# Side-chain changes in a minibinder against acylphosphatase

Target, acylphosphatase: MSDRTRAHVYVTGRVQGVFFRATTRDTAREEGADGWVKNLDDGRVEAVFEGPSAVVEAMVEFCHEGSPQARVEDVEVTEEDPEGIEGFEIRR

Starting binder: MKLTEKEIKFYIKLFKRHLRRRGVKDYSGLSREIIAIIASEAADFDDLEFAEEILSQIAEQARENQ

Structure prediction before any mutation:
Amino acid sequence: MSDRTRAHVYVTGRVQGVFFRATTRDTAREEGADGWVKNLDDGRVEAVFEGPSAVVEAMVEFCHEGSPQARVEDVEVTEEDPEGIEGFEIRR
Amino acid sequence: MKLTEKEIKFYIKLFKRHLRRRGVKDYSGLSREIIAIIASEAADFDDLEFAEEILSQIAEQARENQ
């Protein structure tokens, strides 16, 4: 219960139009992470992961790989206080 | 674009929940209409064409293995 963490992530590279967000959502739901993922107008992907620290770390690790056609060049991670998000969704 | 066999296995695993929800067991029989439905459930608008292409290639590989 007390090990809930939140990571705010920005992913740079060839990460839009390659199924990155859908892969992130399905992976997060399988791992048990809460949060969201969205495409930014500048070409990056932005994501938030909340949950047990091990689950959040696994999702940050996933972001370095992404979907098979993704080419991840950089992953920026900022730790934040949890907000109590439930479920994982793609945001618009 | 032509997916490799490894990539098709990755996407089959990813789409498995969506395919199972629709009762699809035989991927060789996926119709264009079912592909469109599953793609719209698995992907948002920005990835829709990519998802449909993936499902089409999964179906094509399954037919080649018959």
């Amino acid at each position: 219960m007390s090990d809930r963490t939140r990571a705010h992530v920005y992913v740079t590279g060839r990460v839009q139009g390659v199924f990155f967000r859908a892969t992130t959502r399905d992976t997060a739901r399988e791992e048990g992470a809460d949060g969201w993922v969205k495409n930014l107008d500048d070409g990056r992907v932005e994501a938030v992961f909340e949950g047990p620290s091990a689950v959040v770390e696994a999702m940050v690790e996933f972001c370095h790989e992404g979907s098979p056609q993704a080419r991840v060049e950089d992953v920026e991670v900022t730790e934040e206080d949890p907000e109590g998000i439930e479920g994982f969704e793609i945001r618009r | 674009m032509k997916l490799t066999e490894k990539e098709i296995k990755f996407y089959i695993k990813l789409f498995k929940r969506h395919l199972r929800r629709r009762g699809v067991k035989d991927y060789s029989g996926l119709s264009r209409e079912i592909i469109a439905i599953i793609a719209s459930e698995a992907a948002d608008f920005d990835d829709l064409e990519f998802a449909e292409e993936i499902l089409s290639q999964i179906a094509e590989q399954a037919r080649e293995n018959q």

Nothing here was measured experimentally: all structures and effects on binding were predicted by computation.

## Step 1: F10H

Histidine replaced Phe10, which lay in the binder's first helix against the target's Thr23 and Pro68. The change was expected to reduce affinity sharply. The variant could not be placed on the target with confidence, perhaps because a smaller, more polar ring suited this patch poorly. The starting sequence remained the working design.

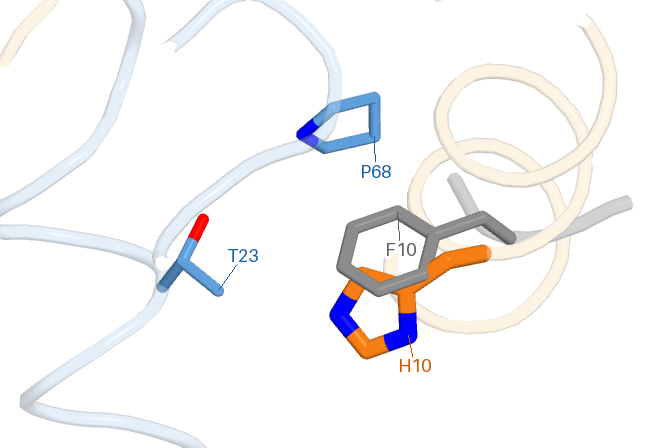
F10H laid onto the earlier pose, with the old side chain in gray, the new one in orange and target residues Thr23 and Pro68 in blue. Here and below, any dashes link polar atoms that lie close in one sampled model; some don't hold up in repeat predictions, and the text doesn't count them.

## Step 2: L14Q + F45D

In the first helix, Leu14 rested on the target's Phe19 and Thr23, whereas the binder's loop residue Phe45 had no steady partner. Changing them to glutamine and aspartate left predicted affinity about the same, and neither was kept. Gln14 only grazed the target's Thr23 and Asp26, and Asp45 its Arg92. The changes may each have been neutral or may have offset one another.

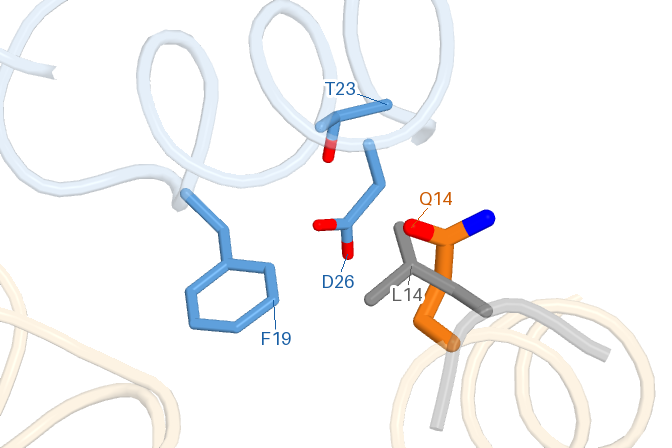
L14Q beside target residues Phe19, Thr23 and Asp26.

## Step 3: D47N

The binder's loop residue Asp47, which touched the target's Phe19 and formed a salt bridge with its Arg21, became asparagine. This was expected to hurt, and no reliable complex emerged. Asparagine is similar in size but neutral, so the lost charge was the likely cause.

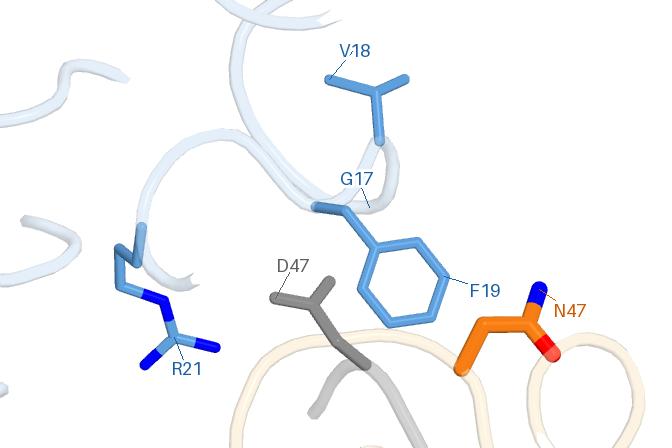
D47N with target residues Gly17, Val18, Phe19 and Arg21.

## Step 4: D44P

Asp44, in the same binder loop, also formed a salt bridge with the target's Arg21. Proline in its place was expected to enhance affinity, and the variant became the working design. Pro44 lay against the target's Arg21 and Ile90, while the binder's Leu14 and Ile54 gained contacts with the target's Asp26 and Phe19, respectively. Proline restricts the backbone and may have settled the loop in a way that improved packing nearby.

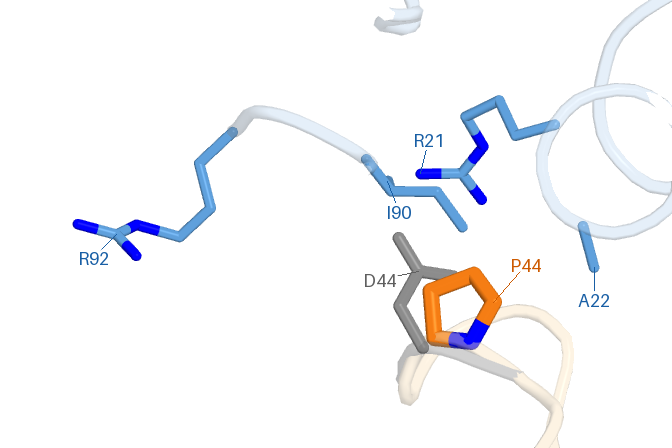
D44P among target residues Arg21, Ala22, Ile90 and Arg92.

## Step 5: F10Y + F50R

The binder's Phe10, beside the target's Thr23 and Pro68, became tyrosine, and Phe50 in its third helix, which touched the target's Val18, Phe19 and Gln69, became arginine. Together they were expected to hurt badly, and the binder's placement became uncertain. A charge against nonpolar side chains could have been costly, but this step did not separate the two changes.

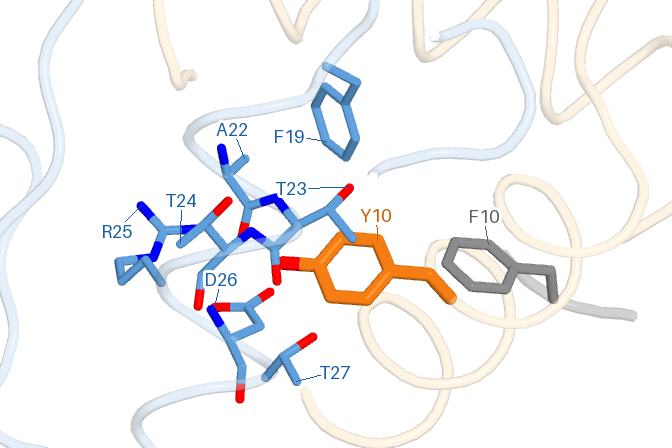
F10Y laid onto the earlier pose, near target residues including Phe19, Ala22, Thr23 and Asp26.

## Step 6: F10W

Tryptophan took the place of the binder's Phe10 against the target's Thr23 and Pro68. A reduction in affinity was expected. Trp10 kept both partners, so the contacts did not explain the loss, although the larger ring may have fitted less comfortably.

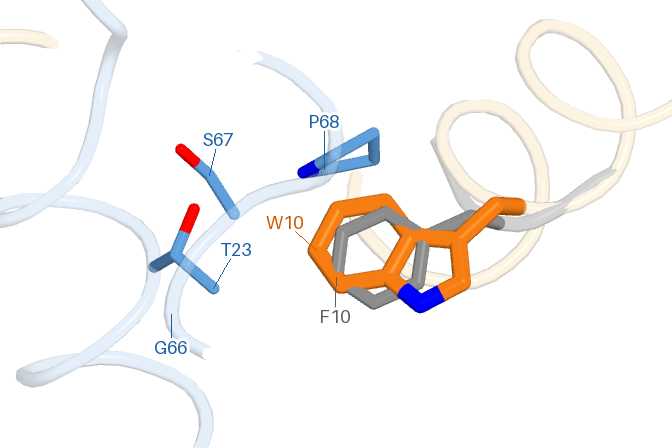
F10W with target residues Thr23, Gly66, Ser67 and Pro68.

## Step 7: E7M + A43G

Glu7 in the first helix touched the target's Pro68 and hydrogen-bonded to its Gln69, and the binder's loop residue Ala43 met the target's Phe19. Their replacement by methionine and glycine was expected to reduce affinity greatly. No dependable binding geometry resulted. A lost hydrogen bond, a missing methyl group or a looser loop could each have contributed.

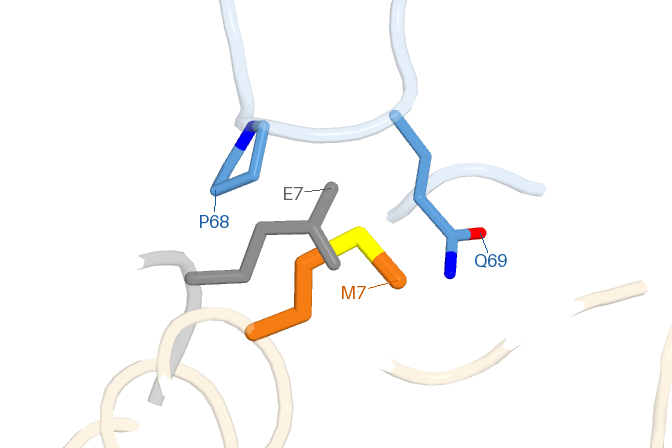
E7M next to target residues Pro68 and Gln69.

## Step 8: D47E

The binder's Asp47, in contact with the target's Phe19 and Arg21, was lengthened to glutamate. This change was expected to enhance affinity greatly and joined Pro44 in the working design. Glu47 kept the salt bridge, nestled against the target's Gly17 and Phe19, and hydrogen-bonded to the backbone of Gly17, Val18 and Phe19. One extra methylene apparently let the carboxylate reach the amide groups of this target loop. Taken with D47N, the result suggested that both charge and reach mattered.

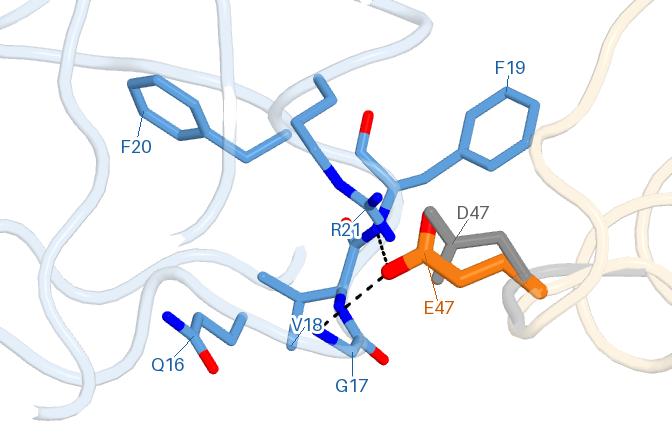
D47E alongside target residues Gln16 through Arg21.

## Step 9: P44D + F50L

The binder's Pro44, against the target's Arg21 and Ile90, reverted to aspartate, while its Phe50, against the target's Val18, Phe19 and Gln69, became leucine. The pair was expected to help and was carried forward.

Asp44 now formed salt bridges with the target's Arg21 and Arg92, and Leu50 still covered Val18 and Phe19. Contacts along the binder's first helix shifted too. Tyr11 came to rest on the target's Gln69, to which Glu7 lost its hydrogen bond; Lys13 paired with the target's Glu30; and Leu14 exchanged the target's Thr23 and Asp26 for Ala22. The binder may have seated itself differently, but neither change could be credited alone, particularly as proline had earlier been favored at position 44.

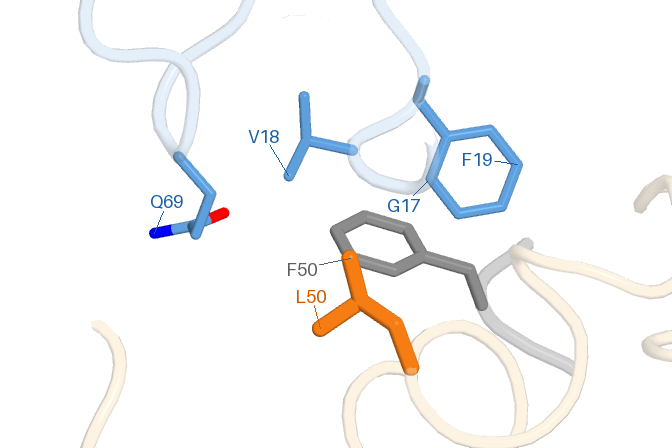
F50L with target residues Gly17, Val18, Phe19 and Gln69.

## Step 10: Y11F + E47L

Phenylalanine replaced the binder's Tyr11, which touched the target's Pro68 and hydrogen-bonded to Gln69. Leucine replaced its Glu47, the partner of the target's Gly17, Phe19 and Arg21. Affinity was expected to fall steeply, and the complex could not be modelled reliably. Both changes removed hydrogen-bonding groups, and either might have been responsible.

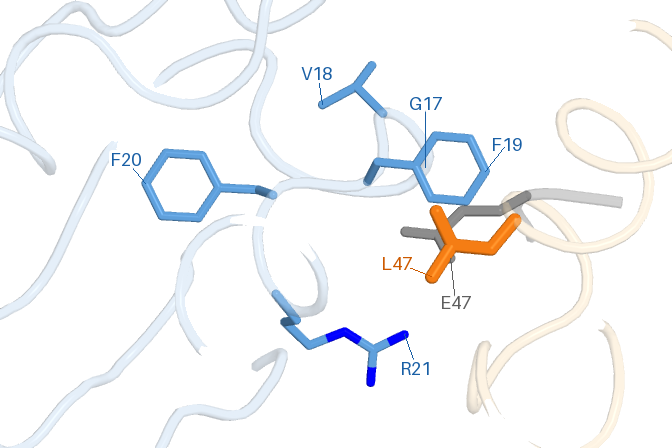
E47L facing target residues Gly17 through Arg21.

## Step 11: K13N

Lys13 in the first helix, salt-bridged to the target's Glu30, became asparagine. The change was expected to make little difference, and the working design kept lysine. Asn13 made no lasting contact, suggesting that the bridge was dispensable, as solvent-exposed ones often are.

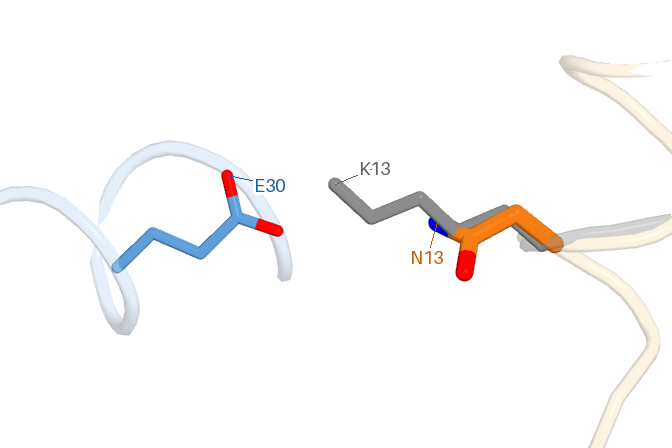
K13N and the target's Glu30.

## Step 12: K13F

The same binder lysine opposite the target's Glu30 was next changed to phenylalanine. This was expected to hurt severely, and it left the binding mode unresolved. Since asparagine had been tolerated, the lost salt bridge was an unlikely explanation; a bulky nonpolar ring near an acidic residue was a more plausible one.

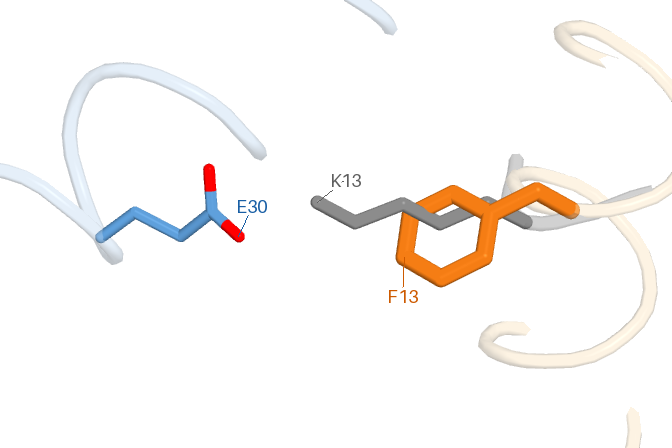
K13F and the target's Glu30.

## Step 13: D46S + L50F

The binder's loop residue Asp46 formed a salt bridge with the target's Arg21 and hydrogen bonds with its Asn39 and Gly17 backbone. It became serine, while the binder's Leu50, on the target's Val18 and Phe19, returned to phenylalanine. A large reduction in affinity was expected, and no trustworthy placement was found. Earlier working designs had accommodated Phe50, which cast suspicion on the loss of Asp46 without isolating it.

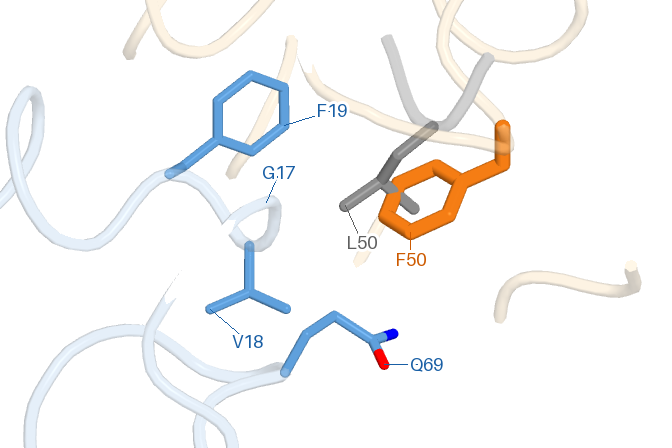
L50F with target residues Gly17, Val18, Phe19 and Gln69.

## Step 14: L14K

Lysine replaced the binder's Leu14, which sat against the target's Phe19 and Ala22. The change was expected to reduce affinity substantially. Lys14 formed a salt bridge with the target's Asp26, but the nonpolar contacts disappeared, as did the bridge from the binder's Lys13 to the target's Glu30. Glutamine had been tolerated here in an earlier pair, so the positive charge may have been more disruptive than the loss of leucine itself.

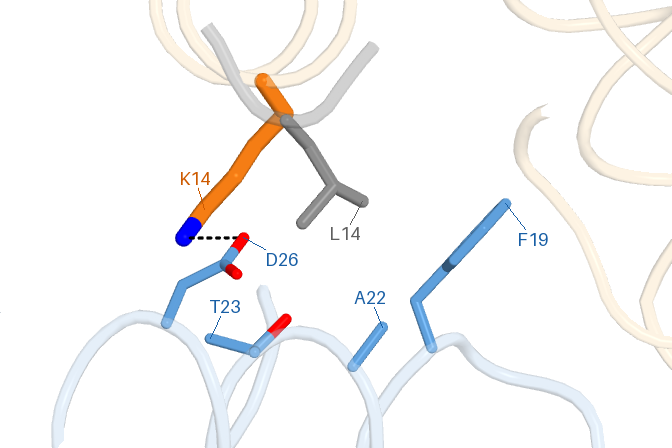
L14K among target residues Phe19, Ala22, Thr23 and Asp26.

## Step 15: F10V

The binder's Phe10, spanning the target's Thr23 and Pro68, became valine. This was expected to hurt. Val10 touched only Pro68, and was probably too short to cover both residues.

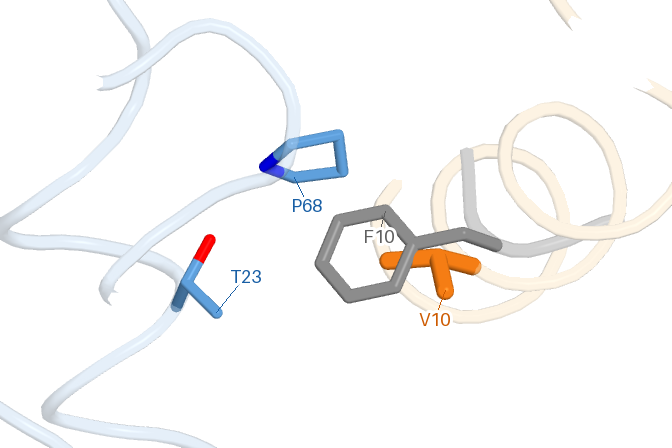
F10V beside target residues Thr23 and Pro68.

## Step 16: Y11I

Isoleucine replaced the binder's Tyr11, which lay on the target's Pro68 and Gln69 and hydrogen-bonded to the latter. The expected result was a much lower affinity. The variant had no well-defined position on the target, possibly because isoleucine supplied neither the flat ring nor the hydroxyl.

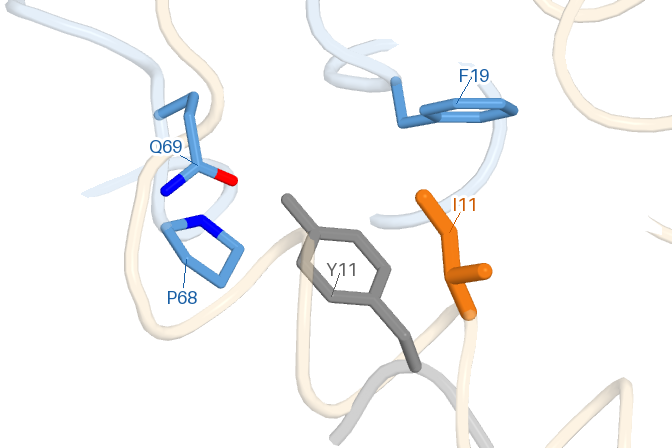
Y11I laid onto the earlier pose, with target residues Phe19, Pro68 and Gln69.

## Step 17: F10Y

The binder's Phe10, against the target's Thr23 and Pro68, again became tyrosine, this time alone. The change was expected to reduce affinity. Tyr10 retained both contacts and added a hydrogen bond to Thr23, so the contacts offered no clear explanation. The new bond may not have repaid the cost of stripping water from the hydroxyl.

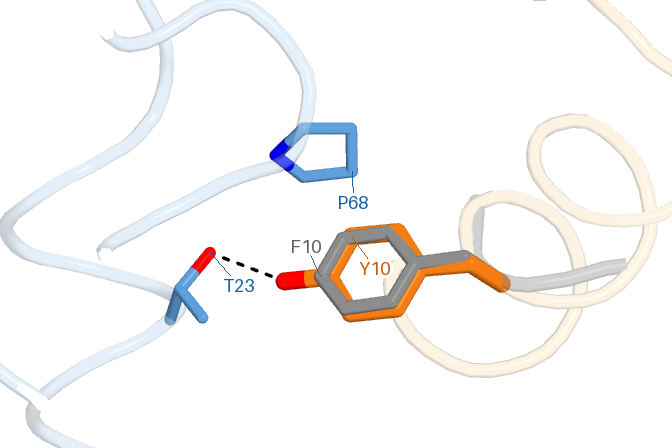
F10Y beside target residues Thr23 and Pro68.

## Step 18: L14F + L50V

Two binder leucines changed together: Leu14, on the target's Phe19 and Ala22, became phenylalanine, and Leu50, on its Val18 and Phe19, became valine. The combination was expected to hurt greatly and gave no convincing complex. Added bulk at one position, lost reach at the other, or both may have spoiled the fit around Phe19.

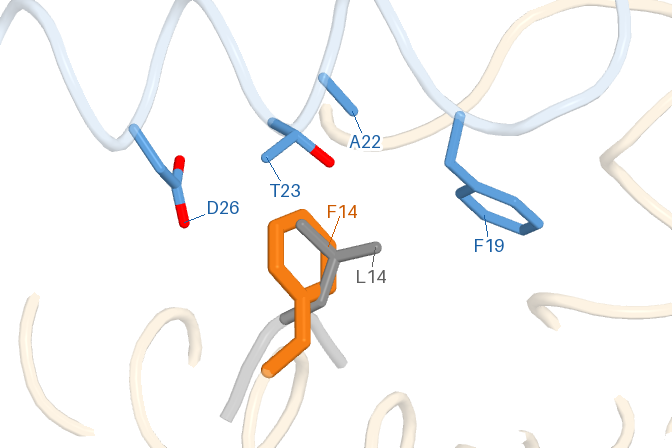
L14F among target residues Phe19, Ala22, Thr23 and Asp26.

## The final design: D47E + F50L

The working design from step 9 was the best overall, with a predicted affinity far above that of the starting binder. Because position 44 had reverted to aspartate, only D47E + F50L distinguished it from the start.

Final binder: MKLTEKEIKFYIKLFKRHLRRRGVKDYSGLSREIIAIIASEAADFDELELAEEILSQIAEQARENQ

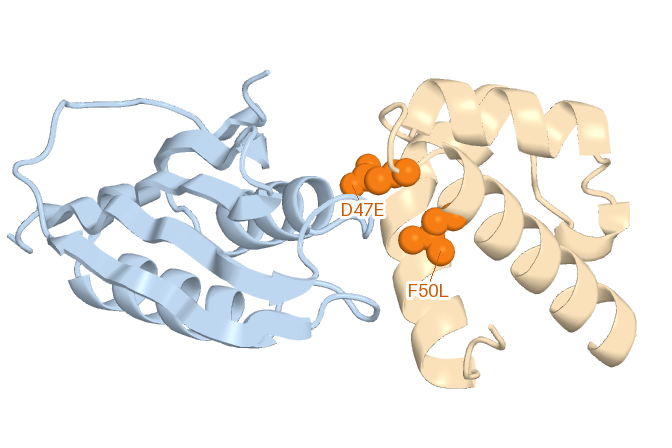
The final complex, with the target in pale blue, the binder in pale orange and the side chains changed by D47E + F50L as orange spheres.

The predictions favored an acidic binder loop facing the target's Gly17 to Arg21. Glutamate at position 47 gave the clearest gain, reaching both the target's backbone and Arg21. Asp46 and Asp44 of the binder shared that arginine, although proline had also served well at position 44.

They also favored nonpolar packing around the target's Phe19, supplied by the binder's Leu14, Phe15, Ala43, Leu50, Ala51 and Ile54; the benefit of Leu50 was seen only in a pair. Near the target's Pro68, binder position 10 preferred phenylalanine to histidine, valine, tyrosine or tryptophan, and position 11 fared best with a tyrosine hydrogen-bonded to the target's Gln69.

The changes to avoid in the binder, on these predictions, were neutralizing position 47 and placing isoleucine at 11, phenylalanine at 13 or lysine at 14. An added hydrogen bond or salt bridge was not in itself enough to enhance predicted affinity.